The target is a DUF3942 domain-containing protein from Domibacillus.

Target sequence: MEEWKSLLVERVSNIITSKRTTNFEEAALLFEMRFNMLTTEIVEKDASVIKIDRYDGKGASFSILHYQLDLLKTDKAIEVRIGTESNLETIAEVRFENGFAVVEVNTVNKKHYLSEKSIDALFKKAFSVLTKE

Starting minibinder: SLEEAIREVLSELRPYIRNYRKRRNGRYSRRYLFRILLLYFMLEIPGAPRRYARRQVRRVIEEELE

Predicted starting complex, target first:
């Protein structure tokens, strides 16, 4: 069964990524690499609308135009905030539990392994206003 | 396979380097780029020998910045 095998590969890959990610710098790097992949064509057209800011182990910001996804390191978790510079809302947290990096989405109270898929979903939420008709 | 995984990771580095260069308006740090991309390579392929990873990351950076 092709779908069964694809699901297995996906789930094992998510677990592997989650287990390998052990701190803020590594998590932020995964976010940055996904953001770069998602915005490559935009950067090619106009690099000035894309911004990435890093705050030495405490935070990161990934912007398209005036909208952004921020990572903020706290004592217990990495807060994922989205919105605009003046109006940010925490929508999820990344925690390091039992040797895994885990994403907990506030609105559904579900935990997912930190992975390319879960990161892409967070960026989708952050920039959904730009893709709505 | 390990070969495919390595090829895939290296293919992700190239657009990152180009975009970094563009965002920095040509003012880029080769040392920073090497450090961050090596960290990414080792995160994605933890079983790779570090000397091999360093050589591959350095090669890709040199190719894209020239």
């Amino acid at each position: 069964m092709e779908e069964w095998k694809s699901l297995l590969v996906e789930r094992v890959s998510n677990i592997i990524t989650s287990k390998r990610t052990t701190n803020f710098e590594e998590a932020a790097l995964l976010f940055e690499m996904r953001f770069n992949m998602l915005t490559t064509e935009i950067v090619e057209k106009d690099a000035s609308v894309i911004k990435i800011d890093r705050y030495d182990g405490k935070g990161a910001s990934f912007s398209i135009l005036h909208y952004q996804l921020d990572l903020l390191k706290t004592d217990k978790a990495i807060e994922v905030r989205i919105g605009t510079e003046s109006n940010l809302e925490t929508i999820a947290e990344v925690r390091f539990e039992n040797g895994f990096a885990v994403v907990e989405v506030n609105t559904v109270n579900k935990k997912h392994y930190l992975s390319e898929k879960s990161i892409d979903a967070l960026f989708k939420k952050a920039f959904s206003v730009l893709t709505k008709e | 396979s390990l070969e495919e995984a390595i090829r895939e990771v290296l293919s992700e580095l190239r657009p990152y380097i180009r975009n970094y260069r563009k965002r920095r308006n040509g003012r880029y740090s080769r040392r920073y780029l090497f450090r961050i991309l090596l960290l990414y390579f080792m995160l994605e392929i933890p079983g790779a020998p570090r000397r091999y990873a360093r050589r591959q990351v350095r090669r890709v950076i040199e190719e894209e910045l020239e």

All structures and effects on binding described here are computed predictions, not experimental measurements.

## Trial 1: Positions 15, 44 and 48

Q: Binder P15, in helix 1, only grazes target N36 and M37. Binder E44 makes a backbone hydrogen bond with target R20, and A48 has no lasting contact. What does P15V + E44M + A48V do?

A: The modelled interface improves greatly, and this becomes the current lead. V15 packs against target M37 and T40, M44 keeps the backbone bond, and V48 stays off the target. Binder N19 gains a hydrogen bond to the backbone of target N36, and binder R23 reaches target I50. Replacing proline may steady the helix while adding hydrophobic contact, though the mutations share the credit.

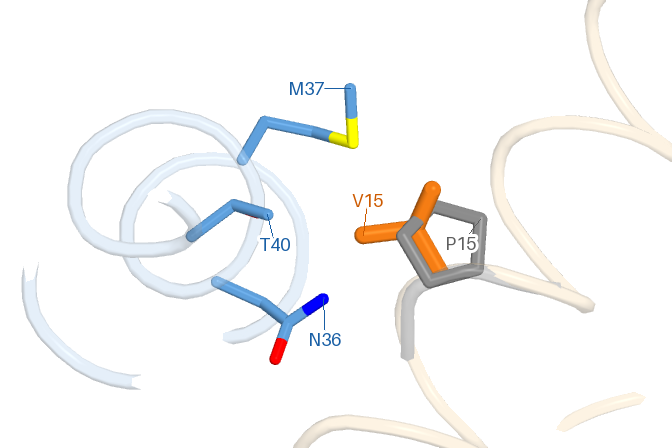
P15V, with the old side chain in gray, the new one in orange, and target N36, M37 and T40 in blue. Here and below, any dashes link polar atoms that lie close in one sampled model; the description keeps to bonds found in a majority of the models.

## Trial 2: Positions 19, 23 and 43

Q: Binder N19 hydrogen-bonds to target N36 and T40, while R23 bonds to target N36 and rests on I50 and I52. Binder L43 lies against target R20 and L30. How does N19Q + R23N + L43N fare?

A: It is expected to hurt badly. No reliable bound arrangement emerges, so there are no new contacts to inspect. Changing the reach of hydrogen-bonding side chains while making a hydrophobic one polar may disturb both helices' footing.

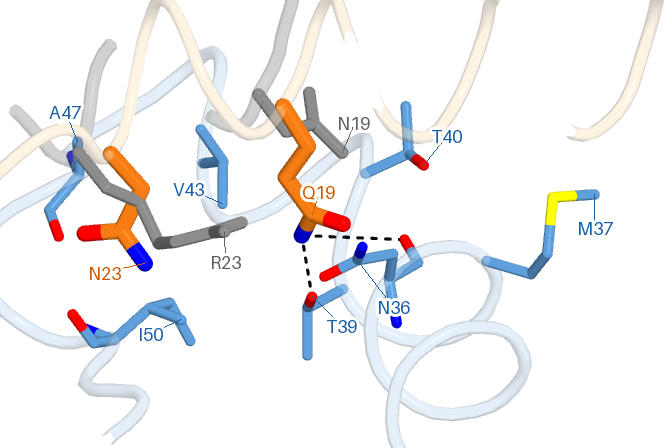
N19Q and R23N near target N36, T40, V43 and I50.

## Trial 3: Positions 40 and 46

Q: Binder Y40, in helix 2, covers target L29 and M33, and the loop residue P46 leans on target R20. What happens with Y40A + P46Q?

A: The modelled interface deteriorates sharply. A40 still touches the same residues, and Q46 adds a hydrogen bond to target R20. Alanine probably buries much less of this hydrophobic patch than tyrosine, although its effect is not isolated.

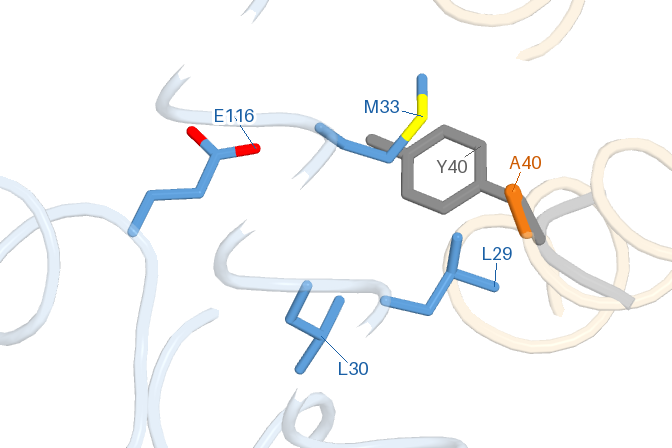
Y40A beside target L29, L30, M33 and E116.

## Trial 4: Positions 25 and 36

Q: Binder N25 sits in a loop without a regular target partner, and I36, in helix 2, just brushes target L29. What comes of N25D + I36M?

A: The pair is expected to help and joins the current lead. M36 now packs against target L29, while D25 remains unengaged. Binder Y28 gains a hydrogen bond to target E32, and binder L39 meets target E26. Methionine's longer, flexible chain plausibly closes a gap, but D25 could contribute indirectly.

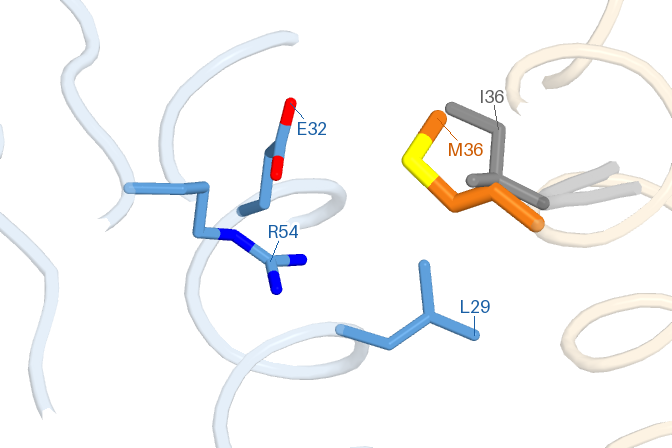
I36M with target L29, E32 and R54.

## Trial 5: Positions 27 and 40

Q: The binder's loop residue R27 skims target I52 and D53, and Y40 now covers target L29, L30 and M33. Where does R27Y + Y40N lead?

A: It is expected to hurt severely, and the binder can no longer be placed with confidence. A small polar amide seems a poor match for that hydrophobic patch, but there are no dependable contacts to confirm this.

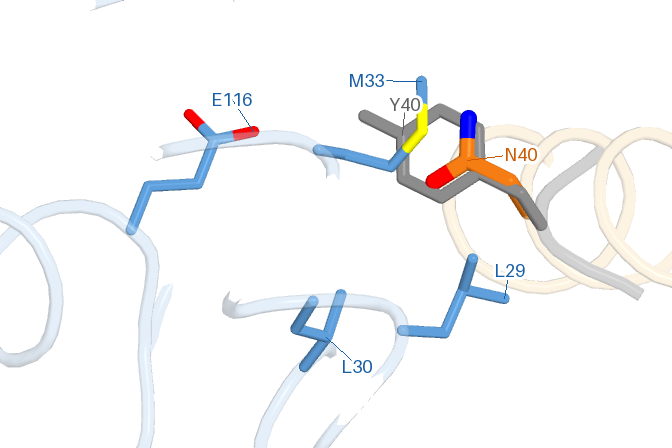
Y40N near target L29, L30 and M33.

## Trial 6: Positions 19, 40 and 46

Q: What about N19Q + Y40H + P46S? These binder positions supply, respectively, hydrogen bonds to target N36 and T40, cover for L29, L30 and M33, and contact with R20.

A: The modelled interface deteriorates substantially. Q19 keeps its bonds to target T40 and the N36 backbone but loses the one to the N36 side chain. H40 misses target L30, and S46 trades packing on target R20 for a hydrogen bond. An overlong amide and a smaller, more polar ring may both be costly.

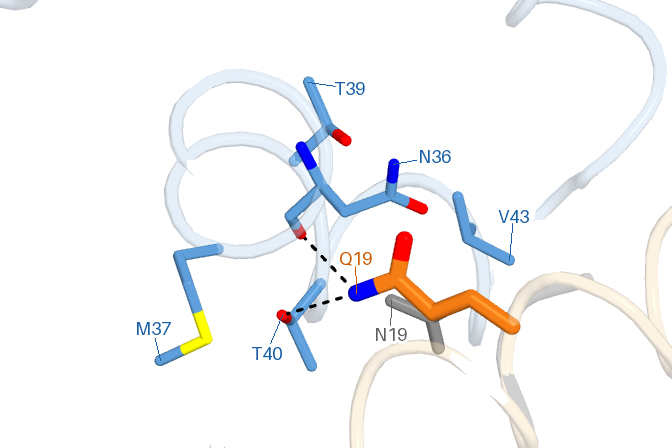
N19Q among target N36, T40 and V43.

## Trial 7: Positions 12, 39 and 43

Q: Binder E12 sits near the similarly charged target E116, and L39 touches target E25, E26 and L29. Binder L43 contacts target R20, E26 and L30, with a backbone hydrogen bond to R20. What does E12A + L39V + L43I change?

A: The combination is expected to hurt. A12 removes the like-charge pairing, but V39 loses target E25. I43 adds contact with target T17, while the backbone bond to R20 passes to binder M42. Valine and isoleucine branch near the backbone and favor helices less than leucine, which may outweigh any electrostatic relief.

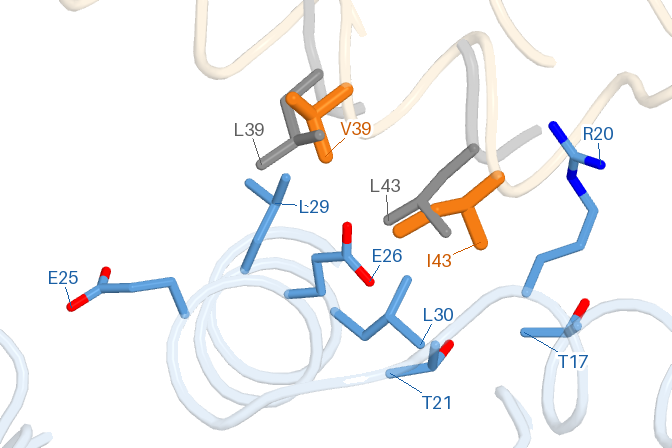
L43I and L39V with target T17, R20, E25, E26, L29 and L30.

## Trial 8: Positions 13 and 46

Q: Binder L13, in helix 1, makes glancing contact with target M33, and P46 rests on target R20. How does L13F + P46W compare?

A: The modelled interface deteriorates. F13 packs against target M33, W46 spans target I16 and R20, and binder M42 gains a backbone bond to R20. However, binder N19 loses its bond to the backbone of target N36. The larger rings may gain local contact by shifting the binder elsewhere.

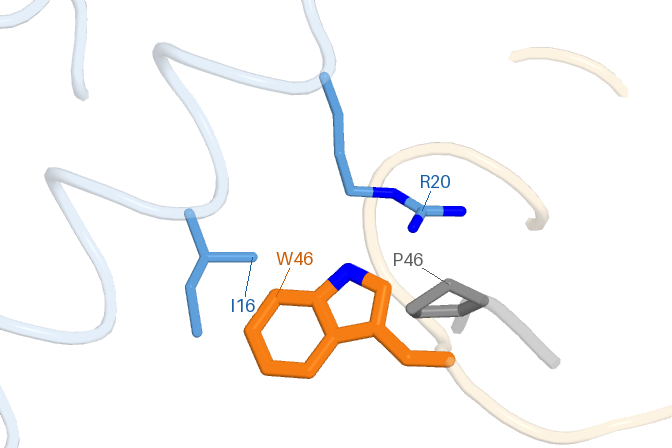
P46W beside target I16 and R20.

## Trial 9: Positions 23, 43 and 46

Q: Binder R23 engages target N36, I50 and I52. Binder L43 and P46 both meet target R20, with L43 also touching E26 and L30. What is the effect of R23M + L43W + P46Y?

A: This set is expected to hurt greatly, leaving no trustworthy model of the complex. Methionine cannot reproduce arginine's hydrogen bonding, and the rings might crowd target R20, but both explanations are conjecture.

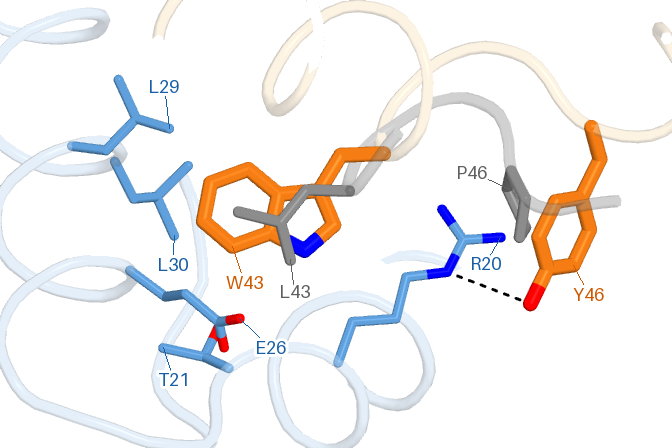
L43W and P46Y around target R20, E26 and L30.

## Trial 10: Positions 28, 39 and 40

Q: The binder's loop residue Y28 hydrogen-bonds to target E32 and lies against R54. Binder L39 and Y40 together cover target E25, E26, L29, L30 and M33. What follows from Y28M + L39F + Y40W?

A: The modelled interface deteriorates markedly. M28 keeps only target R54, F39 loses target E25, and W40 keeps only target M33. Binder D25 gains a salt bridge to target R54, but binder R23 brings its positive charge near that same arginine, and binder V15 and N19 lose contacts. The bulkier rings probably change how the binder sits.

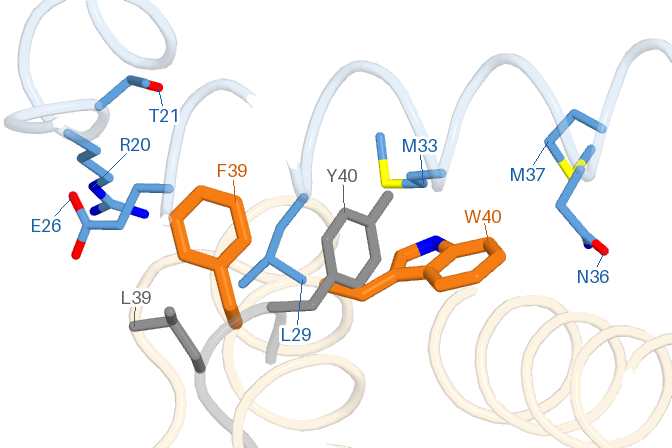
L39F and Y40W near target E26, L29 and M33.

## Trial 11: Positions 16 and 27

Q: Binder Y16, in helix 1, hydrogen-bonds to target E32 and packs against E32, M33 and N36. Binder R27 hardly reaches target I52 and D53. How does Y16L + R27Q turn out?

A: It is expected to hurt considerably. L16 retains target M33 and N36 but loses E32, and binder N19 stops packing against target T40. Q27 gains hydrogen bonds to the target backbone at I52 and R54, which apparently cannot make up for tyrosine's ring and hydroxyl.

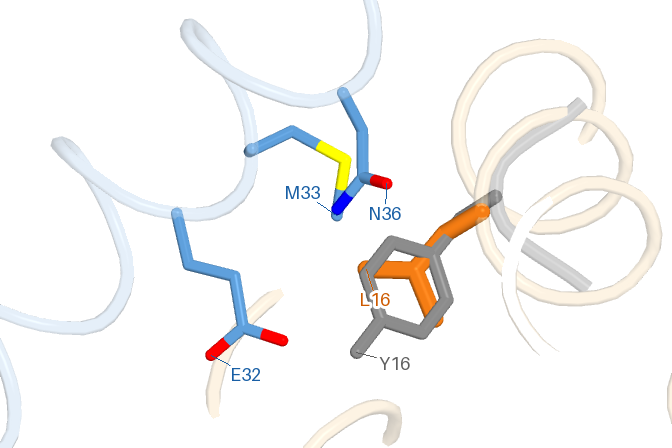
Y16L with target E32, M33 and N36.

## Trial 12: Positions 12, 44 and 46

Q: Binder E12 lies near target E116, M44 lightly touches target R20, L30 and E116, and P46 sits on target R20. What does E12D + M44Y + P46F bring?

A: The modelled interface deteriorates steeply. D12 grazes target M33 and M37, Y44 packs against target L30 and hydrogen-bonds to E116, and F46 stays on target R20. These reasonable-looking contacts do not explain the result.

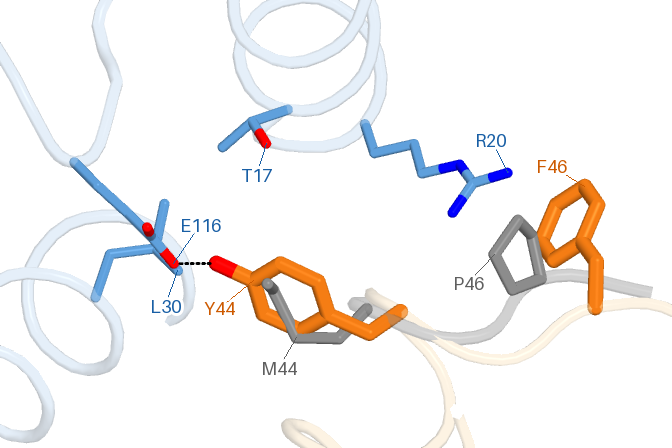
M44Y and P46F with target T17, R20, L30 and E116.

## Trial 13: Positions 36 and 46

Q: Binder M36 rests against target L29, and P46 against target R20. What happens under M36E + P46G?

A: The mutations are expected to hurt. E36 gives up target L29 for a salt bridge with R54, but also lies near the negative E32, to which binder Y28 no longer bonds. G46 scarcely reaches target R20. Repulsion and lost packing likely outweigh the new charge pair.

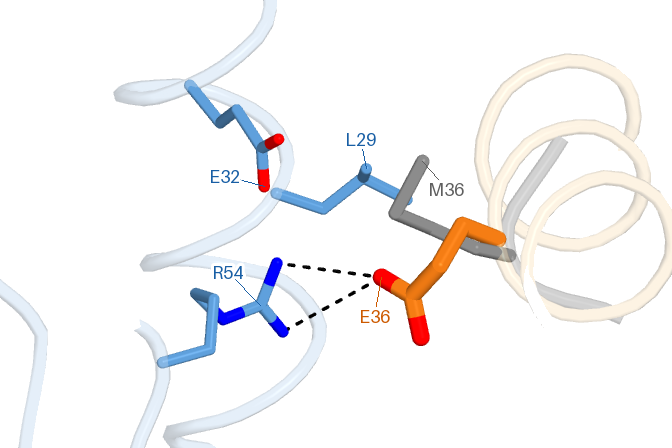
M36E among target L29, E32 and R54.

## Trial 14: Positions 16, 23 and 35

Q: Binder Y16 bonds to target E32, R23 engages target N36, I50 and I52, and R35 has no consistent partner. How does Y16T + R23T + R35E fare?

A: The modelled interface deteriorates heavily. T16 hydrogen-bonds to target N36 instead of E32, T23 touches target V43 and I50 but loses N36 and I52, and E35 stays free. Binder V15, N19 and Y28 also lose contacts. Threonine may be too short at either site to support the surrounding network.

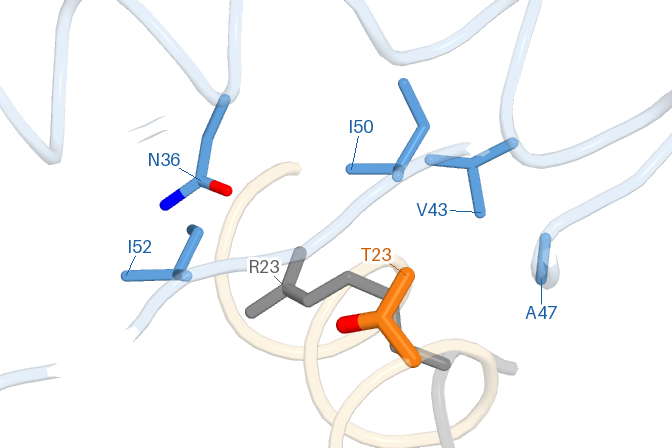
R23T near target N36, V43, I50 and I52.

## Trial 15: Positions 18 and 37

Q: Binder R18 has no persistent target contact, and L37 only brushes target M33. What does R18I + L37V do?

A: It is expected to hurt a great deal. Neither new residue engages the target, yet binder N19 loses its bond to the target N36 backbone and its packing on T40, and binder Y28 loses its bond to target E32. The cause may be indirect, through helix stability or the binder's internal packing.

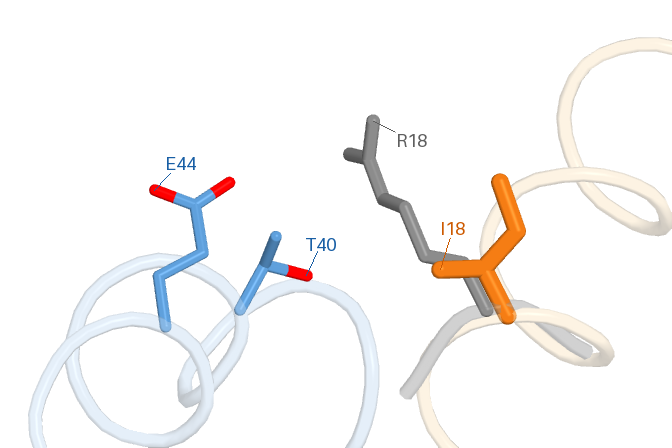
R18I with target T40 and E44.

## Trial 16: Positions 15 and 46

Q: Binder V15 packs against target M37 and T40, and P46 against target R20. What is the result of V15N + P46D?

A: The modelled interface is essentially as good as before, and the current lead stays. N15 swaps packing for a hydrogen bond to target T40, while D46 keeps contact with target R20 and adds a salt bridge. Both may be tolerated, or a gain may offset a loss.

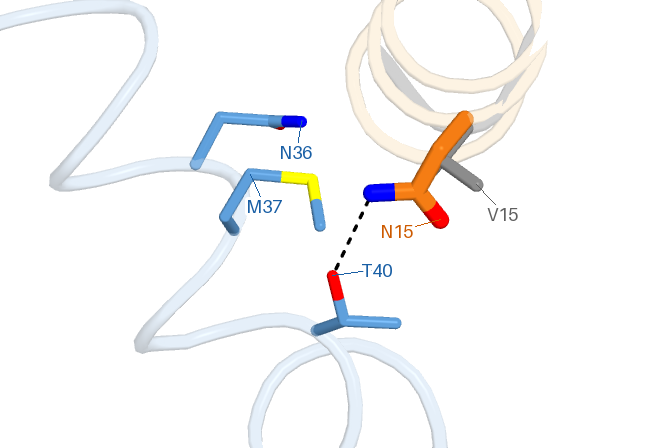
V15N beside target N36, M37 and T40.

## Trial 17: Positions 16 and 63

Q: Binder Y16 spans target E32, M33 and N36, whereas E63, in helix 3, has no stable contact. How does Y16M + E63F compare?

A: The modelled interface deteriorates strongly. M16 keeps target M33 and N36 but loses E32, F63 stays unengaged, and binder N19 loses its hold on target T40. Like leucine and threonine, methionine fails to bond to E32, suggesting that tyrosine's far-reaching hydroxyl matters.

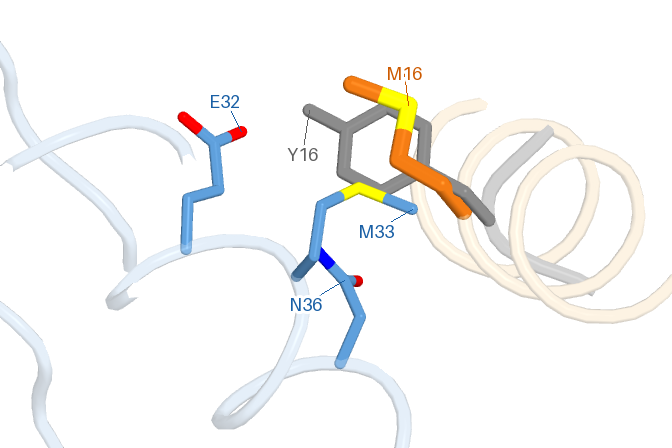
Y16M with target E32, M33 and N36.

## The final design

The best design carries P15V + E44M + A48V from trial 1 and N25D + I36M from trial 4. Its interface is confidently predicted and greatly improved over the starting model.

Final sequence: SLEEAIREVLSELRVYIRNYRKRRDGRYSRRYLFRMLLLYFMLMIPGVPRRYARRQVRRVIEEELE

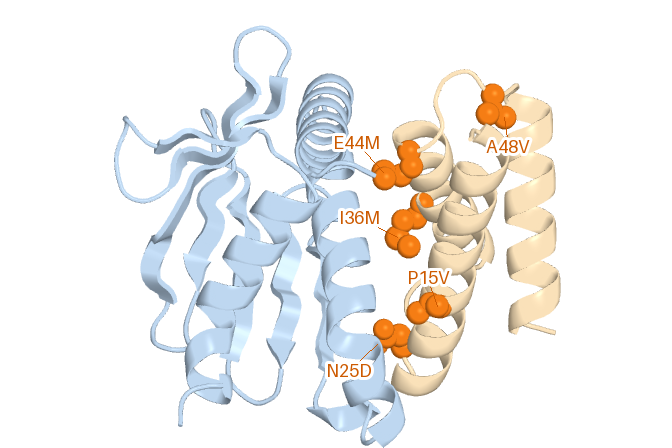
The final complex, with the target in pale blue, the binder in pale orange, and side chains that differ from the start as orange spheres.

## What this target wants

Because every trial combines mutations, preferences at single positions are inferences. On binder helix 1, the predictions favor polar groups with a particular reach: Y16 for target E32, N19 for target N36 and T40, and R23 for target N36, with packing against I50 and I52. Binder Y28 also bonds to target E32 from the loop. Binder position 15 appears to suit a side chain that engages target T40, either valine or, alongside P46D, asparagine.

On helix 2, the predictions favor hydrophobic coverage of target L29, L30 and M33 by binder M36, L39, Y40 and L43. Fit seems to matter more than bulk, since designs with either smaller or larger residues at position 40 fare much worse. Beside target R20, binder position 46 suits proline, with aspartate a possible alternative.

The predictions argue against replacing binder Y16 or Y40, adding large rings near target R20, or placing a negative charge beside target E32. They also suggest caution at binder positions such as 18 and 37, which have little contact with the target but may hold the contacting residues in place.